# Redesigning a nanobody against a bacterial winged helix-turn-helix protein

The target is a winged helix-turn-helix domain-containing protein from bacteria.

Target sequence: MFKERREYMTELNPFKDNDPAIIQRLVFNLLNKGGKYSSADISIKLHISDPRGHIAKLRQKGVPILDEWCVSELGNRYKRYFIL

Starting nanobody, numbered sequentially along the chain: QVQLVETGGGSVQAGDSLTLSCAASERLDSFRHIGWYRQVPGKEREPVAALMVKTDIKNYADSVEGRFTISRDNAKNTMYLRMSSLKPEDTAVYYCAAQSDDDDYPGSEYWGQGTQVTVSS

Computed backbone of the complex, before any changes:
Amino acid sequence: MFKERREYMTELNPFKDNDPAIIQRLVFNLLNKGGKYSSADISIKLHISDPRGHIAKLRQKGVPILDEWCVSELGNRYKRYFIL
Amino acid sequence: QVQLVETGGGSVQAGDSLTLSCAASERLDSFRHIGWYRQVPGKEREPVAALMVKTDIKNYADSVEGRFTISRDNAKNTMYLRMSSLKPEDTAVYYCAAQSDDDDYPGSEYWGQGTQVTVSS
Repeated sequence: MFKERREYMTELNPFKDNDPAIIQRLVFNLLNKGGKYSSADISIKLHISDPRGHIAKLRQKGVPILDEWCVSELGNRYKRYFIL
Repeated sequence: QVQLVETGGGSVQAGDSLTLSCAASERLDSFRHIGWYRQVPGKEREPVAALMVKTDIKNYADSVEGRFTISRDNAKNTMYLRMSSLKPEDTAVYYCAAQSDDDDYPGSEYWGQGTQVTVSS
């Protein structure tokens, strides 16, 4: 985990020290640890209401956030987001 | 609909190199990202490599970092996975994939049929 973040710090980290985008930093840090998270997972974990807007902004900054469609046990489709 | 066709799989020895190709029926630069996944029977399909189309930023799973390289040739609508220093644990069915910039539609992701890569020790 620490090794992964160090390997990506110069290329994937889109923030300078004084960047005011605090929520975007939290979303980035969560995804950069690894794991796959739905929009609901991110909302619950970070106490934010619209993770997809923040994900879009991170993508605009060049963060390689991938996604995949999943199917719930009830048959509903949803996306999970992740960084390799 | 978009079609993706993998070629280049086969059987090789540990330490060998192999390059996979994936031809797309549409322009690669119309997608948000493209990439390669692999699946061992009985396990979930896992991402291996990805390329963000607008920025050309490439991203790899830890298990292949430094050994595999994703690339593309937009003129041929083809993406590639160059695999070097292959290990027996790289044995899997490899799939190319593409995701359109349409976030809320389930039909926005496209997959190839897969190509087998087998690495013998």

Every structure and binding verdict here comes from computation, and none from experiment.

## Design 1: Arg32→Leu, His33→Tyr and Gln99→Arg

If these swaps are made in the starting nanobody, would you call the result a stronger or weaker binder?

Prediction: stronger. In the binder's CDR1, Arg32 forms a salt bridge with target Asp67 but sits near the positive target residues Arg59 and Lys79. Leucine gives up the bridge and the likely repulsion while still packing against Arg59. Tyr33 keeps histidine's contact with target Leu66 and adds a hydrogen bond to the Asp67 backbone.

In CDR3, Arg99 replaces glutamine's hydrogen bond to Asp67 with a salt bridge and a bond to its backbone. Binder Met52 also gains contacts with target Arg59 and Val63, and binder Thr55 with target Gly62. No single swap can be given the credit. This design becomes the template, the best so far on which new swaps are made.

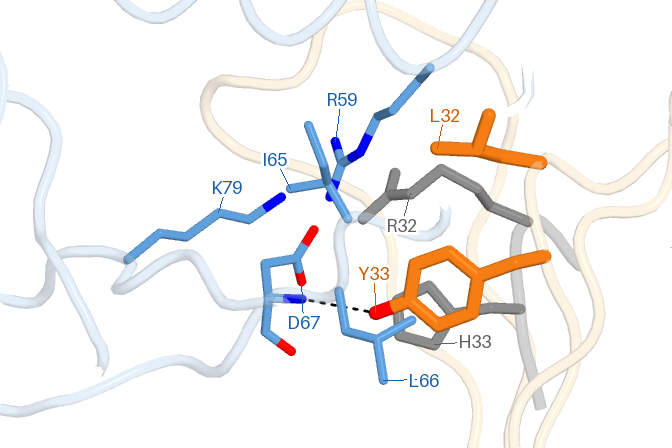
Arg32→Leu and His33→Tyr near target Arg59, Leu66 and Asp67, with old side chains in gray, new ones in orange and target residues in blue. Here and below, any dashes link polar atoms that lie close in one sampled model; the text follows the consensus of the predictions, so the two can differ.

## Design 2: Ala50→Lys and Met52→Thr

Do these CDR2 swaps leave the nanobody binding better or worse than the template?

Prediction: far worse. In the template, Ala50 rests against target Leu66, and Met52 against target Arg59, Val63 and Pro64. The variant cannot be placed reliably, so its contacts are unknown. Lysine may force a long, charged chain into a greasy spot, and threonine may lack methionine's reach. The template stays.

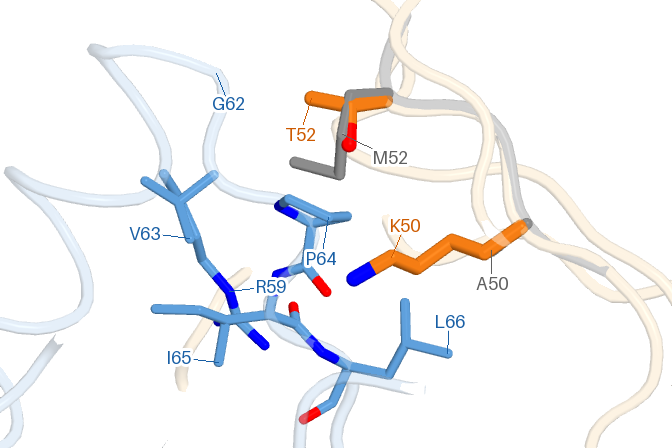
Ala50→Lys and Met52→Thr, superimposed on the template near target Val63, Pro64 and Leu66.

## Design 3: Lys58→Thr

What does this CDR2 swap do to the interaction with the target?

Prediction: nothing notable; the interaction holds. Neither lysine nor threonine makes a lasting contact with the target, which probably explains why the lost charge matters so little. The swap is not kept here.

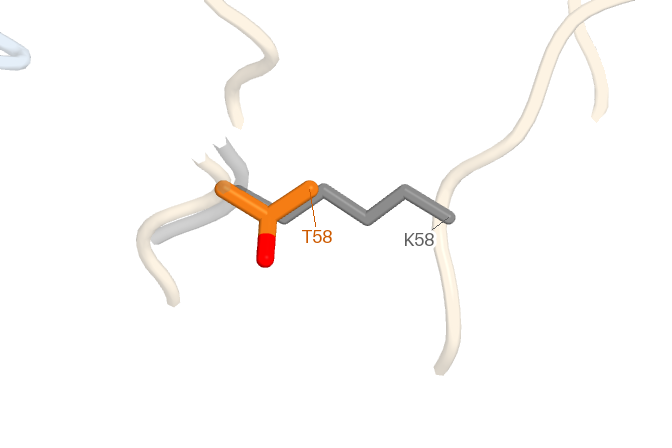
Lys58→Thr, with no target residue near enough to draw.

## Design 4: Leu32→Arg, Tyr33→His and Lys58→Thr

Does binding survive these swaps intact?

Prediction: no, it weakens. Arg32 regains its salt bridge with target Asp67, along with its positive neighbours, target Arg59 and Lys79. His33 still meets target Leu66 but lacks tyrosine's backbone hydrogen bond. The contacts that binder Met52 and Thr55 gained in Design 1 disappear, and Thr58 touches nothing consistently.

Since Lys58→Thr is neutral alone, the loss probably comes from the two CDR1 reversions, though we cannot separate them. The template keeps Leu32 and Tyr33.

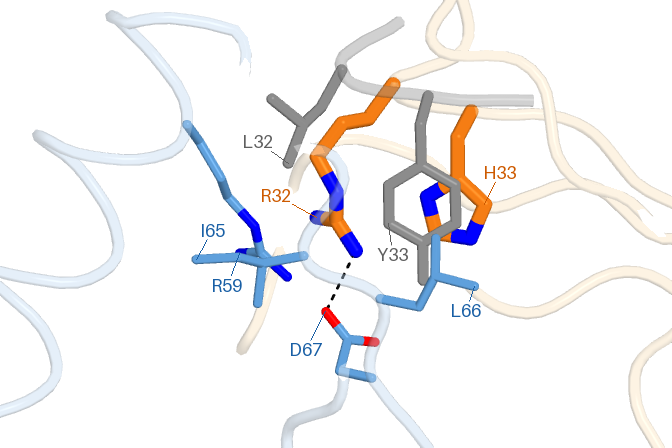
Leu32→Arg and Tyr33→His beside target Arg59, Leu66 and Asp67.

## Design 5: Tyr33→Val, Asp104→Leu and Tyr105→Trp

With one swap in CDR1 and two in CDR3, is this a stronger or weaker binder?

Prediction: much weaker. No dependable binding arrangement emerges. Valine cannot make the side-chain hydrogen bond that Tyr33 offers the target's Asp67 backbone. Tryptophan may be too bulky where Tyr105 lies against target Arg52 and Trp69, while Asp104 only grazes Arg52 to begin with. Any of the three could contribute, and all are dropped.

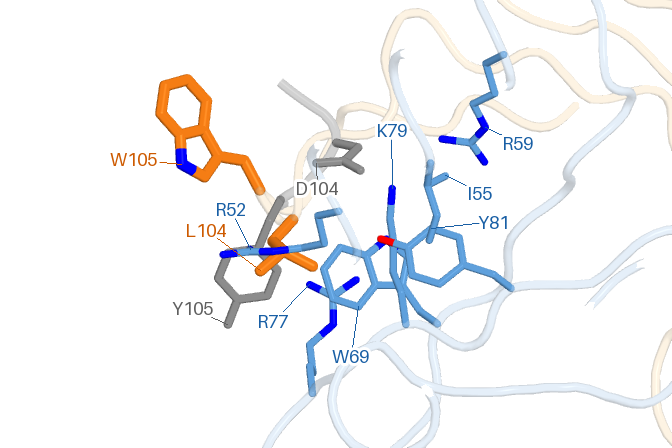
Asp104→Leu and Tyr105→Trp, superimposed on the template near target Arg52, Trp69 and Arg77.

## Design 6: Asn59→Thr and Arg99→Leu

Is binding better or worse than the template's after this pair?

Prediction: far worse. In the binder's CDR2, Asn59 packs against target Pro64 and Leu84 and hydrogen-bonds to the Leu84 backbone. Threonine keeps only the packing. In CDR3, leucine loses both of Arg99's polar links to target Asp67, and merely brushes that residue and target Arg59. Two polar anchors go at once, a plausible cause of the drop. Neither swap is kept.

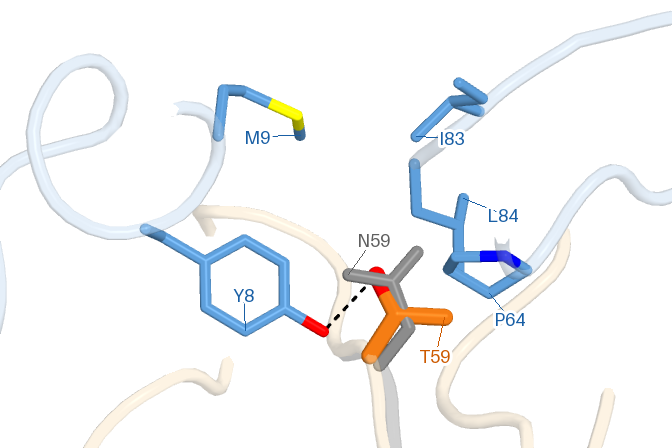
Asn59→Thr beside target Pro64, Ile83 and Leu84.

## Design 7: Asn59→Leu

What does this single swap do to the interaction?

Prediction: it loosens the interaction greatly. Leucine is about the size of asparagine and still packs against target Pro64 and Leu84, but its side chain cannot bond to the Leu84 backbone. Binder Met52 and Thr55 again lose their added contacts. Both replacements for binder Asn59 preserve packing and lose the hydrogen bond, which suggests that the amide is what matters. Asn59 stays.

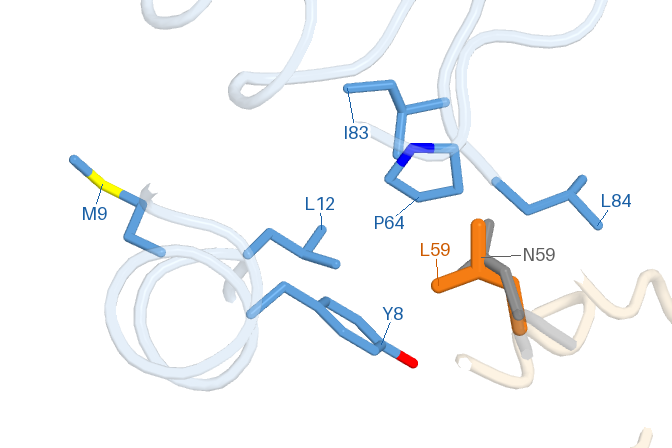
Asn59→Leu among target Leu12, Pro64 and Leu84.

## Design 8: Leu32→Ser

Does binding come through this CDR1 swap intact?

Prediction: no, it weakens sharply. The template's Leu32 lies against target Arg59, but with serine the model finds no convincing way to dock the nanobody. Arginine has a hydrocarbon stem that leucine can cover, and small, polar serine probably cannot do that job. Leu32 stays.

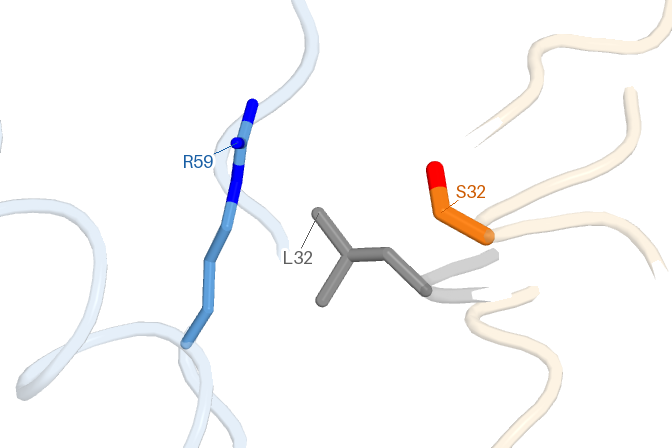
Leu32→Ser next to target Arg59.

## Design 9: Ile57→Tyr and Asp104→Glu

Would you call the result of these swaps a stronger or weaker binder?

Prediction: weaker. In CDR2, Ile57 sits against Gly62 and Pro64 in a target loop. Tyrosine keeps Gly62 and reaches target Leu12 but leaves Pro64, and binder Met52 loses target Val63. In CDR3, Glu104 loses aspartate's faint contact with target Arg52. The ring may fit the loop less snugly, although glutamate could share the blame. The template is unchanged.

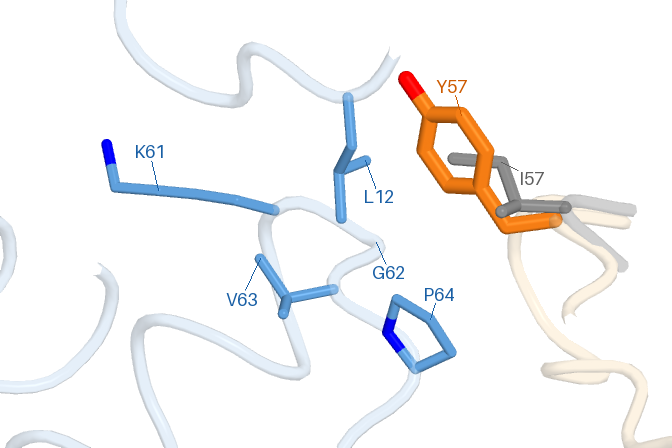
Ile57→Tyr near target Leu12, Gly62 and Pro64.

## Design 10: Lys58→Thr and Asp104→Ser

Does this pair leave binding better or worse than the template's?

Prediction: better. Position 58 still has no lasting target contact, and position 104 trades a glancing contact with target Arg52 for one with target Trp69. Lys58→Thr alone changes little, which points toward Ser104 or the combination. The contacts do not explain the gain. Both swaps enter the template.

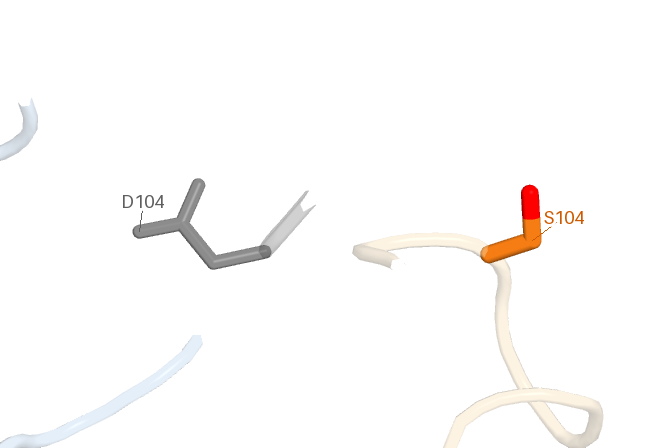
Asp104→Ser with the two binders superimposed and no target residue near enough to draw.

## Design 11: Leu28→Phe

What happens to the interaction with this CDR1 swap?

Prediction: nothing notable; it holds. Neither side chain stays in touch with the target. Binder Met52 loses target Arg59 and binder Thr55 loses target Gly62 at no clear cost, so those two contacts seem dispensable. The template keeps Leu28.

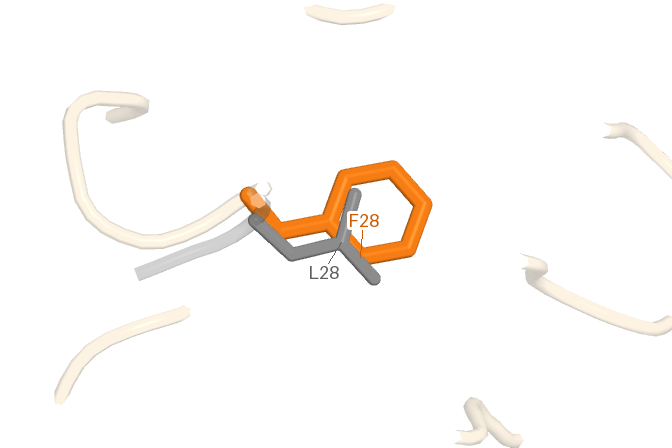
Leu28→Phe, with no target residue within drawing range.

## Design 12: Leu32→Phe and Tyr105→Arg

Does binding survive this pair intact?

Prediction: no, it weakens greatly. Phe32 packs against target Arg59, as leucine does. In CDR3, Tyr105 lies against target Trp69 and Arg77, whereas Arg105 holds no steady contact. Elsewhere, binder Arg99 gains packing with target Asp67, and binder Met52 loses target Arg59.

Trading an aromatic ring for a positive charge near Arg77 is a plausible culprit, but Phe32 is not cleared. Both swaps are discarded.

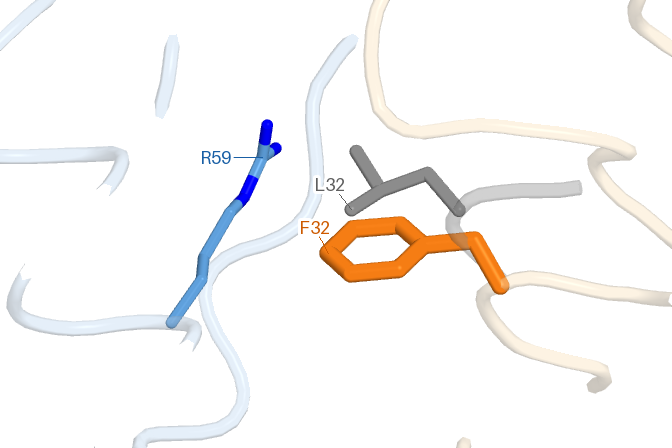
Leu32→Phe beside target Arg59.

## Design 13: Glu109→Tyr

If this CDR3 swap is made, is the nanobody a stronger or weaker binder?

Prediction: stronger. Glu109 packs against target Trp69, whereas tyrosine hydrogen-bonds to both the side chain and the backbone of target Asp67. The swap also removes a negative charge near that acidic residue, and either effect may help. Binder Arg99 now sits near target Arg59, a like-charge pairing that is evidently tolerated. Tyr109 joins the template.

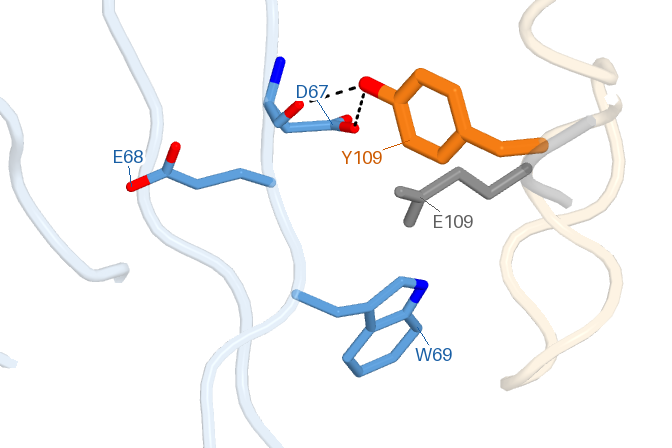
Glu109→Tyr near target Asp67, Glu68 and Trp69.

## Design 14: Ser108→Lys and Tyr109→Asn

With these neighbouring CDR3 swaps, does the nanobody hold the target better or worse than the template does?

Prediction: neither; binding looks about equal. Lys108 loses serine's hydrogen bond to target Trp69, and Asn109 loses tyrosine's bonds to target Asp67, leaving only light touches. However, binder Asp103 gains a salt bridge with target Arg59, and the backbone of binder Gly107 bonds to Trp69.

These gains may offset the losses. It is also possible that being rid of glutamate matters more at position 109 than tyrosine's particular bonds. The template stays.

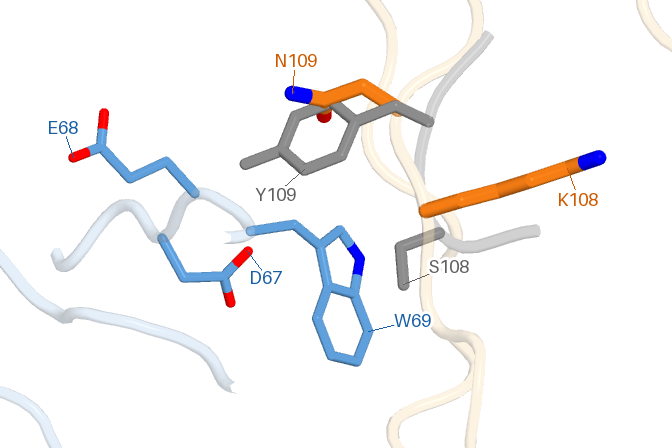
Ser108→Lys and Tyr109→Asn beside target Asp67, Glu68 and Trp69.

## Design 15: Tyr33→Thr, Thr55→Asn and Arg99→Lys

What do these swaps, one in each CDR, do to the interaction?

Prediction: they loosen it severely. The variant has no trustworthy docked position. In the template, Tyr33 engages target Leu66 and the Asp67 backbone, Thr55 touches target Gly62, and Arg99 forms a salt bridge with Asp67. Threonine is much shorter than tyrosine, and lysine keeps arginine's charge without its broad hydrogen-bonding head. The hold on Asp67 may suffer twice, though no swap is isolated. None is kept.

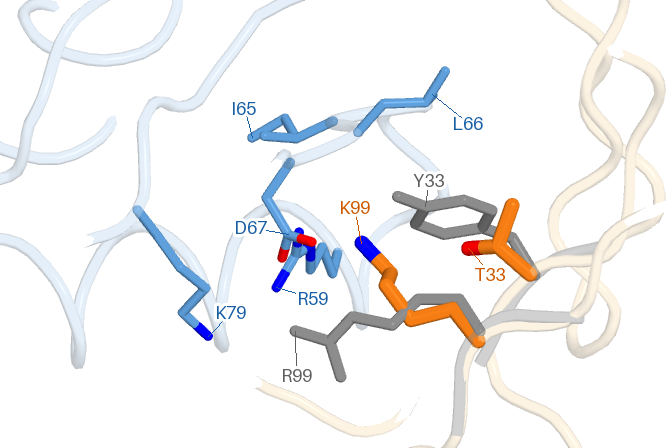
Tyr33→Thr and Arg99→Lys, superimposed on the template near target Arg59, Leu66 and Asp67.

## Design 16: Ala50→Trp and Met52→Leu

Does binding stay intact through these CDR2 swaps?

Prediction: no, it weakens drastically. Ala50 and Met52 contact target Leu66 and Pro64 respectively, but the variant cannot be positioned with confidence. Both new residues are hydrophobic, so shape is the likelier problem. As in Design 2, a large residue replaces Ala50, suggesting limited room, but both designs also replace Met52. The template stays.

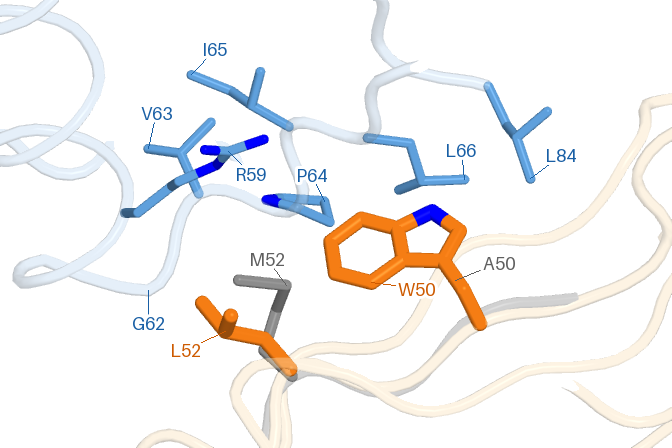
Ala50→Trp and Met52→Leu, superimposed on the template near target Pro64, Leu66 and Leu84.

## The resulting nanobody

The best overall is Design 13, which carries Arg32→Leu, His33→Tyr, Lys58→Thr, Gln99→Arg, Asp104→Ser and Glu109→Tyr. It is predicted to bind far better than the starting nanobody, with moderate confidence in the modelled interface.

Final sequence: QVQLVETGGGSVQAGDSLTLSCAASERLDSFLYIGWYRQVPGKEREPVAALMVKTDITNYADSVEGRFTISRDNAKNTMYLRMSSLKPEDTAVYYCAARSDDDSYPGSYYWGQGTQVTVSS

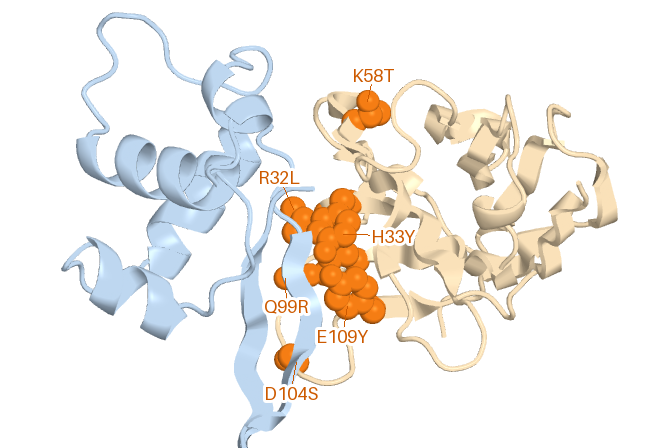
The final complex, with the target in pale blue, the binder in pale orange and side chains that differ from the start as orange spheres.

## What this target wants from a binder

The predictions favor polar partners around the target's Asp67 strand. Binder Arg99 supplies a salt bridge, while Tyr33 and Tyr109 supply hydrogen bonds. Nearby, binder Asp103 pairs with target Lys79, Tyr105 lies against target Trp69 and Arg77, and Ser108 bonds to Trp69, although positions 108 and 109 show some flexibility.

They also favor close-fitting packing: binder Leu32 against target Arg59, a small Ala50 against target Leu66, and Met52 and Ile57 along the target's Gly62–Pro64 loop. At the target's C-terminal end, framework Pro47 meets Phe82 and Leu84, and binder Asn59 provides an amide for the Leu84 backbone.

The clearest things to avoid, on single-swap predictions, are serine at binder position 32, leucine at 59 and glutamate at 109. Combined swaps also caution against bulk at 50, small residues at 33 and replacing Arg99 or Tyr105. Binder positions 28 and 58 tolerate the swaps tried, and serine looks preferable to an acidic residue at 104, for reasons the contacts leave open.